# Designing a minibinder for a Thiothrix KfrA N-terminal DNA-binding domain-containing protein

Target sequence: MTAATKHLHKRVLNLEIGDDEDPIFPAPNAPELAELHQQFMDSLGNEGDLMRRRGEFIREWAEAHEKGDDLADIERRWSSVEAEISQNRASLEECGNRSATMLSESLTKQRRELTAAKAARMHGL

Starting binder: MKQEEYEELLADFYKQALEAAKTVRERFEEDRGRPPSPERAEEFYELFESKLEEVLEKLEERRRRRR

Backbone model:
Amino acid sequence: MTAATKHLHKRVLNLEIGDDEDPIFPAPNAPELAELHQQFMDSLGNEGDLMRRRGEFIREWAEAHEKGDDLADIERRWSSVEAEISQNRASLEECGNRSATMLSESLTKQRRELTAAKAARMHGL
Amino acid sequence: MKQEEYEELLADFYKQALEAAKTVRERFEEDRGRPPSPERAEEFYELFESKLEEVLEKLEERRRRRR
């Protein structure tokens, strides 16, 4: 994860609303949503690092291949990196989709509560 | 910031960040499933960071206009 990515990550996770550098999102208050958010942000940062590591591995493979060196260990490590990429992408999608679902359910509940409160006021008069 | 506005912006962030990750993956797959060269892999990494920064800037702009 580069310094720029870590800066953006912190702006999303840990910023307060203020005049100097206003946060986009305060950390979620709900514990499950906060955990999903943290996992999502970690997976976002990890995506870039995994792509960089894949590129470095490909360079190592090409050098060994040109020298006629044994490739078995390199190819095994390559398979491991591909598995990490697949798992990280699945984590991104699961965490993002679950978080969006929880937020959609929260919005729906708020709308229902507002409608019920409005109806109660009309009957109370 | 109202709770509903916060929740809408956060849901939009998740959707746009997932789309940024898909864009990087789709560009990588244009190399026909081959692993990219080291230089190409670094290009994808920089593209991902640029897209993520763009998402955050758009959402910051939306938040500033709602103050």

Every structure and outcome here is a model's prediction, plausible but untested by experiment.

## Trial 1: L10F, P38N, E53A

For predicted binding, L10F, P38N and E53A are a step backward from the starting binder. They add an aromatic ring to helix 1 and remove a proline and a charge from helix 2. Neither sequence docks convincingly, so contacts cannot explain the drop. The starting binder remains the working design.

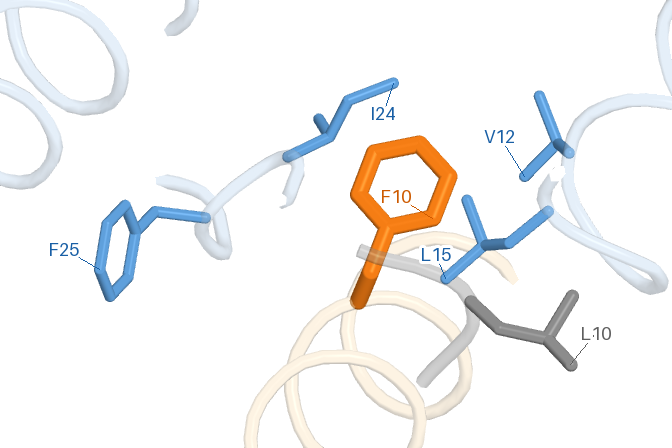
L10F near target V12, L15, I24 and F25, with the old binder overlaid on the new pose (old side chain gray, new orange, target blue). In every panel, a dashed line is a polar contact in that particular model; the text follows the consensus of the predictions, so the two can differ.

## Trial 2: A17P, R25M

Should A17P and R25M be adopted, the target is expected to be held more weakly. Again there is no reliable pose to read, though a proline inside helix 1 could disrupt its backbone hydrogen bonds. Both are dropped.

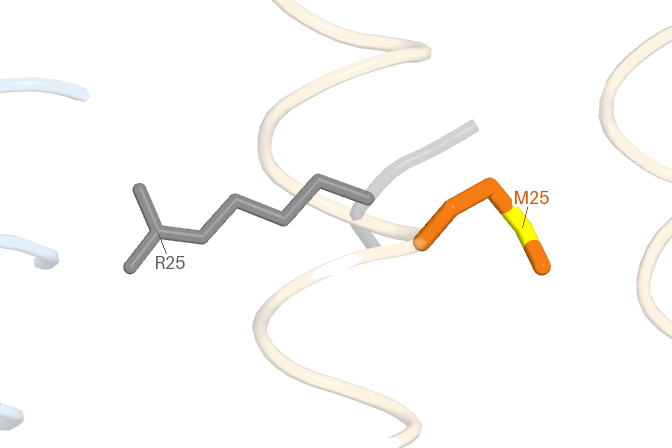
R25M, with the old binder overlaid on the new pose and no target residue close enough to draw.

## Trial 3: A11L, E30A

With A11L and E30A, the modelled complex forms more readily, and a credible pose appears. Both sit in helix 1: L11 rests against target A100 and L103, while A30 makes no lasting contact. The larger hydrophobic side chain plausibly anchors the helix, although the two are not tested separately. This becomes the working design.

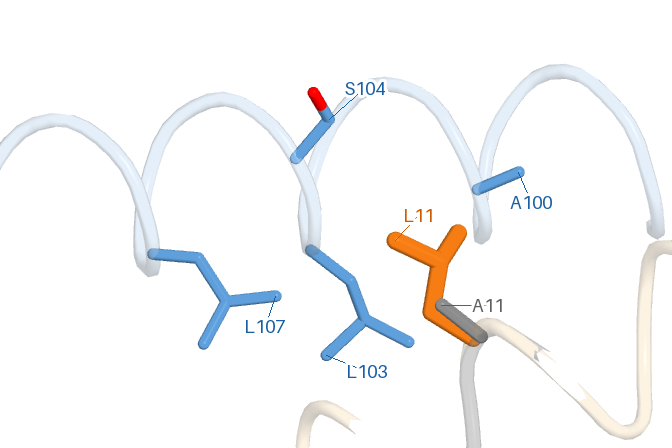
A11L with target A100, L103, S104 and L107.

## Trial 4: E7V, F13V, F48M

The predicted effect of E7V, F13V and F48M on binding is strongly unfavorable, and the pose becomes uncertain. In the working design, E7 hydrogen-bonds to target S106 and Q110, which valine's side chain cannot do. F13 lies against target V12, F25, F40 and M41, and helix 2's F48 against target L44, E47 and G48. Losing those bonds or either ring could be responsible, and none of the mutations stays.

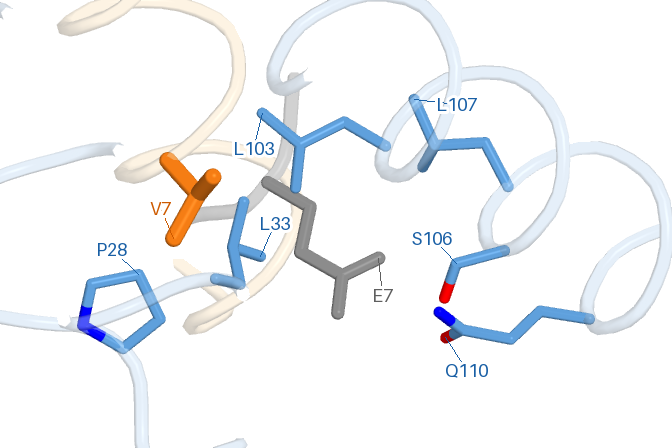
E7V overlaid on the earlier pose, near target L103, S106, L107 and Q110.

## Trial 5: L9I, L18V, R63E

Swap in L9I, L18V and R63E, and the predicted result is a much weaker binder with no dependable pose. L9 and R63 only graze the target, at F25 and I24 respectively, but L18 nestles against target F40, L92 and G96. A shorter valine may fail to fill that space. The working design stands.

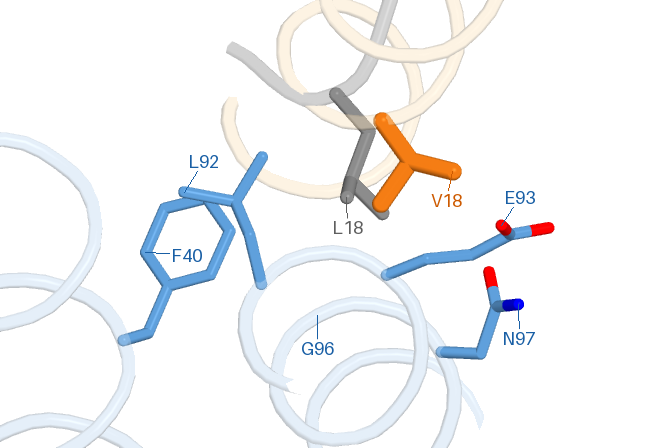
L18V with target F40, L92, E93, G96 and N97.

## Trial 6: E8W, L18T, A21M

If E8W, L18T and A21M go ahead, the working design is predicted to remain the better binder. The variant has no clear placement. Tryptophan cannot keep E8's salt bridge to target R111, threonine puts a small polar group in L18's hydrophobic site, and methionine adds bulk where A21 skims target L92. Any could contribute, and all are discarded.

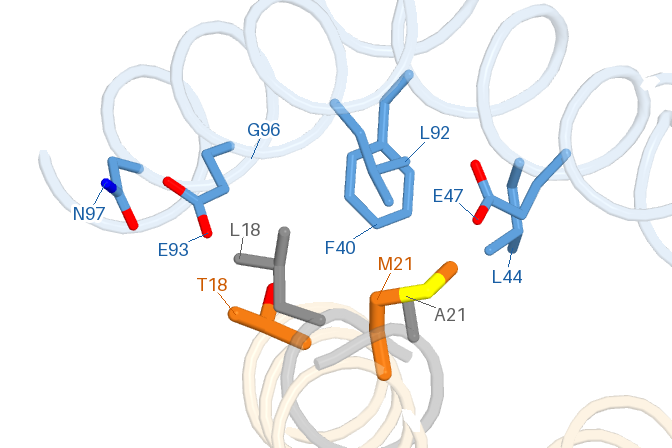
L18T and A21M, with target residues including F40, L44, L92 and G96.

## Trial 7: E29Q, A41T

In terms of computed binding, E29Q and A41T are neither a real gain nor a real loss. Q29 gives up the salt bridge to target R89, while T41 sits more firmly against target G55 than alanine does. Binder R63 also gains a hydrogen bond to the backbone of target P23. These changes may cancel, or each may matter little. Neither mutation is kept.

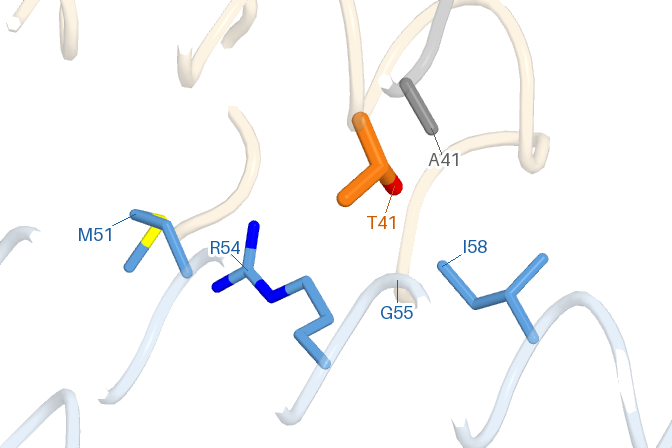
A41T with target M51, R54, G55 and I58.

## Trial 8: L18E, E53N, L59R

Adopting L18E, E53N and L59R is predicted to loosen the hold on the target greatly, and the docking becomes unreliable. E53 has no stable contact to lose. The other mutations put charges where leucines meet hydrophobic target residues: F40 and L92 for L18, and F25 for L59. Burying a charge is costly, which probably explains the result. The working design is unchanged.

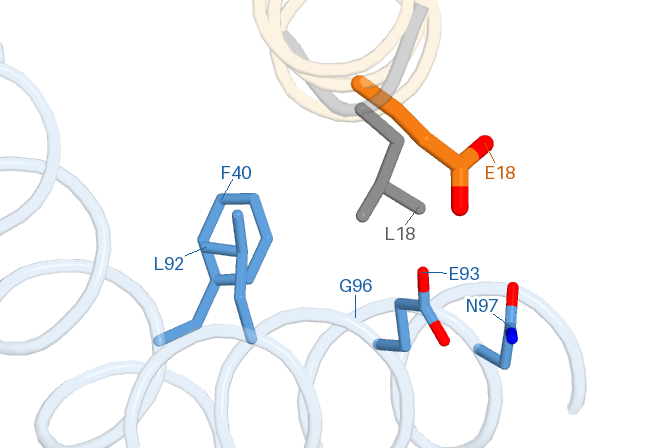
L18E overlaid on the earlier pose, with target F40, L92, E93, G96 and N97.

## Trial 9: A21Q, K22R, F28W, Y45E

If the binder takes on A21Q, K22R, F28W and Y45E, the complex is expected to form more readily. Q21 reaches target R89 and L92, where alanine only brushes L92. W28 keeps the aromatic contact with target R54, and position 22 stays off the interface. In helix 2, E45 adds target M51 to tyrosine's contact with R52 and brings a complementary charge near that arginine. Binder L18 also picks up target E93. The credit cannot be divided, and all four enter the working design.

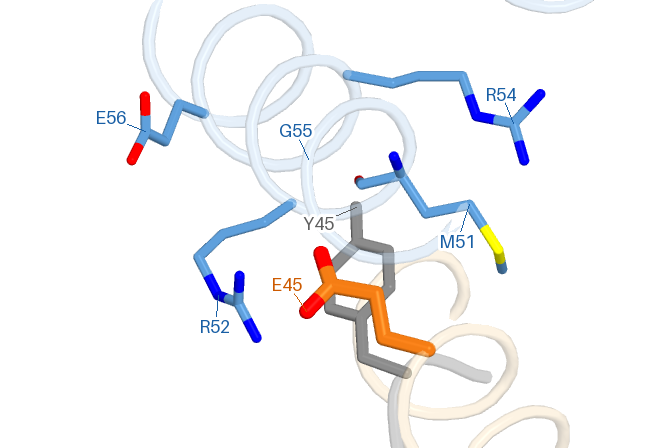
Y45E with target M51, R52, R54, G55 and E56.

## Trial 10: L11S, S37W, P38A

L11S, S37W and P38A have a sharply unfavorable effect on predicted binding, leaving the pose unresolved. Serine withdraws L11's hydrophobic bulk from target A100, L103 and S104, a likely cost given trial 3. But tryptophan could also crowd the loop where S37 skims target I58, and alanine replaces a proline that meets target I58, R59 and A62. None is carried forward.

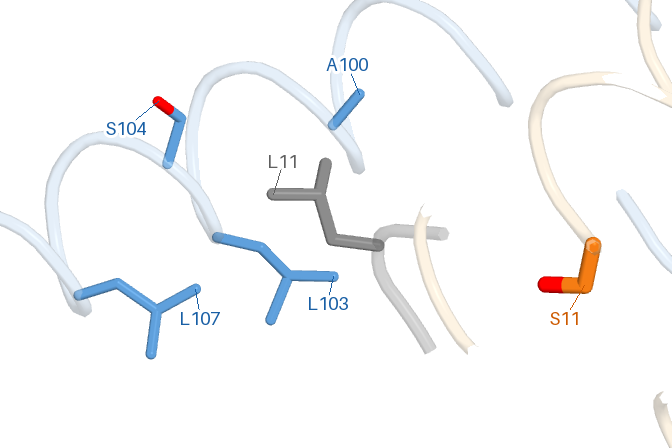
L11S overlaid on the earlier pose, with target A100, L103, S104 and L107.

## Trial 11: E4Q, Y14F

Swap in E4Q and Y14F, and the binder comes out far weaker in the model, with no settled pose. Both look conservative, yet each removes a specific interaction. Glutamine lacks the charge for E4's salt bridge to target R111. Phenylalanine keeps the ring that Y14 lays against target F40, S99 and L103, but lacks the hydroxyl for hydrogen bonding to target H37. Either loss may be decisive, and E4 and Y14 stay.

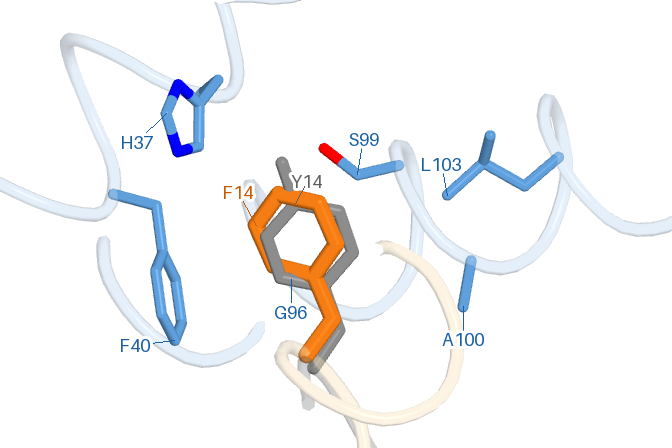
Y14F with target residues including H37, F40, S99 and L103.

## Trial 12: Q3R, R25Q, E49R

If Q3R, R25Q and E49R go ahead, the model expects the working design to be outperformed. R3 reaches target Q110, where glutamine has no lasting partner. Q25 keeps the contact with target R89 while removing a positive charge beside it, which may ease repulsion. The gain comes despite position 49 letting go of target M1, and binder L18 and Q21 losing target L92. All three join the working design.

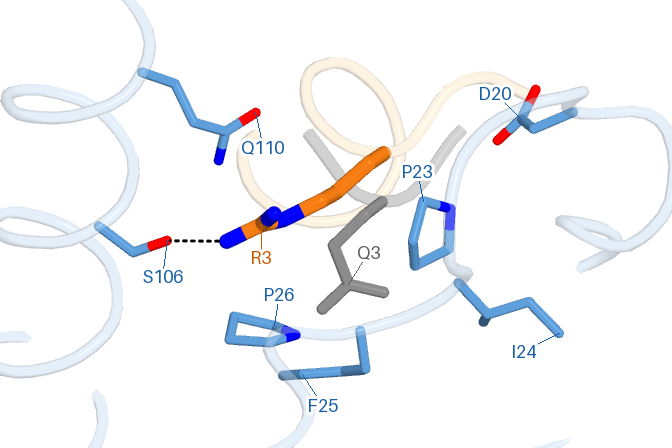
Q3R with nearby target residues, including F25, S106 and Q110.

## Trial 13: E8D, L59Y, R67W

For predicted binding, E8D, L59Y and R67W are a step back from the working design. The contacts do not readily explain why. D8 retains the contact with target L107 and the salt bridge to R111, and the binder's last residue stays off the interface. Y59 gains target F25 while binder L10 loses it. The set is dropped.

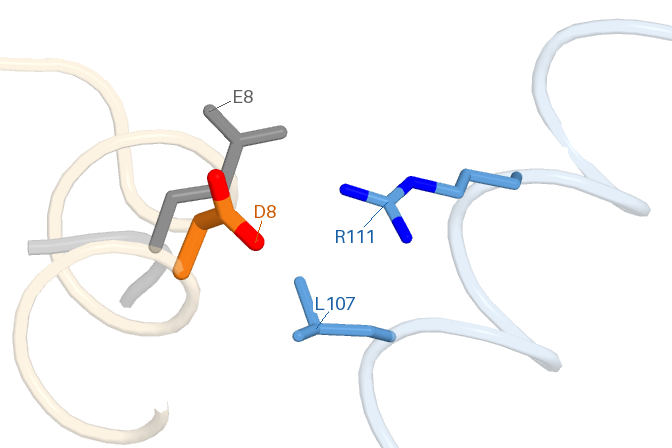
E8D with target L107 and R111.

## Trial 14: Y14P, L18E, E60M

Should Y14P, L18E and E60M be adopted, the target is expected to be held far more weakly. No trustworthy pose remains. Proline removes Y14's ring and its hydrogen bond to target H37, and may kink helix 1. Glutamate puts a charge where L18 now touches target G96 and N97, and methionine forfeits E60's salt bridge to target R11. Each is a plausible cause, and none is retained.

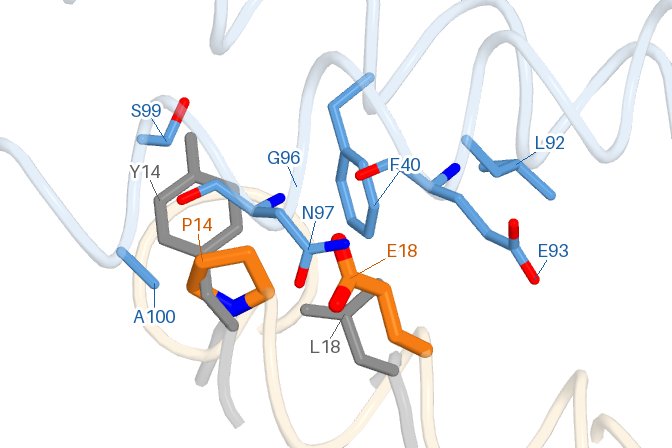
Y14P and L18E overlaid on the earlier pose, with target residues including F40, G96, N97 and S99.

## Trial 15: E5A, P36R, F44I

With E5A, P36R and F44I, the modelled complex forms more readily. Their own contacts hardly account for it. Position 5 stays off the target, R36 trades the loop proline's contact with target W61 and W78 for a light touch on I58 and W78, and I44 merely skims target M51 and R54.

The benefit may be indirect: binder L18 regains target L92, and E53 forms a salt bridge with target R11. Against that, binder L10 loses target F25, and R49 approaches the like-charged target R52. This becomes the working design.

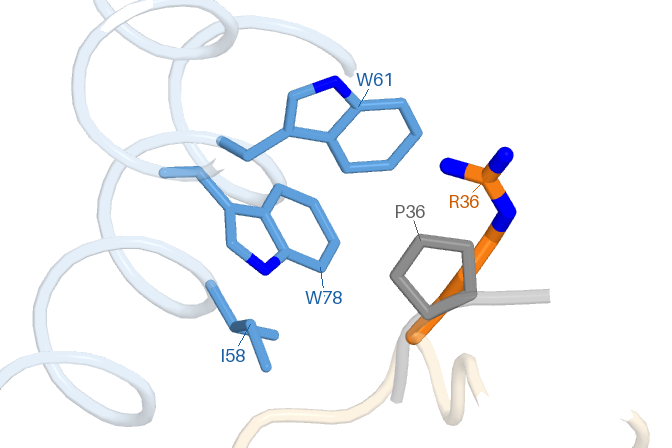
P36R with target I58, W61 and W78.

## Trial 16: E8R, L52I

The computed effect of E8R and L52I on binding is heavily unfavorable, and the pose is no longer reliable. E8R replaces a salt-bridge partner of target R111 with a charge likely to repel it. Isoleucine's branching may also disturb L52's fit against target L44. Both are dropped.

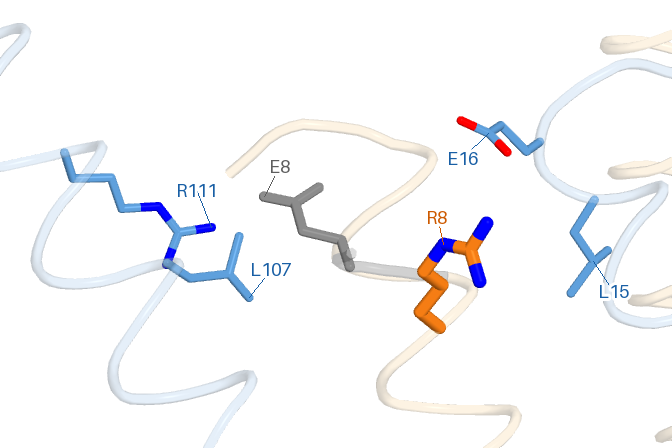
E8R overlaid on the earlier pose, with target L15, E16, L107 and R111.

## What this target wants

The best design comes from trial 15 and includes the mutations of trials 3, 9 and 12. It is predicted to bind far better than the start, with a confidently modelled interface.

Final binder: MKREAYEELLLDFYKQALEAQRTVQERWEADRGRPRSPERAEEIEELFRSKLEEVLEKLEERRRRRR

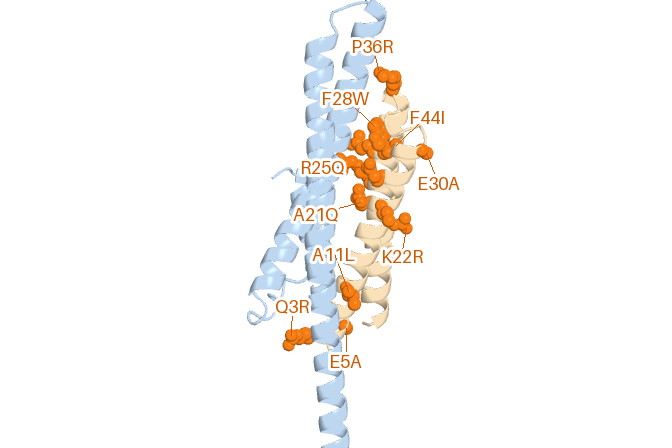
The final complex, with the target pale blue, the binder pale orange and side chains that differ from the start as orange spheres.

The predictions favor a hydrophobic face on binder helix 1. L11 meets target A100 and L103, while F13, Y14 and L18 gather around target F40, with Y14 also hydrogen-bonding to H37. On helix 2, binder F48 and L52 cover target L44, and P38 meets target I58 and R59.

Around this core, the model favors acids facing the target's arginines: E4 and E8 at R111, E45 at R52, and E53 and E60 at R11. Binder E7 hydrogen-bonds to target S106 and Q110, and neutral Q21 and Q25 lie against target R89. At the binder's tail, R63 hydrogen-bonds to the backbone of target L15, E16 and I17, and R64 pairs with target D19.

The predictions argue against smaller or polar residues at binder positions 11 and 18, losing the rings at 13 and 48 or the hydroxyl at 14, removing the acids at 4, 7 and 8, and placing proline within helix 1. Every trial combines mutations, so these preferences are inferred rather than isolated.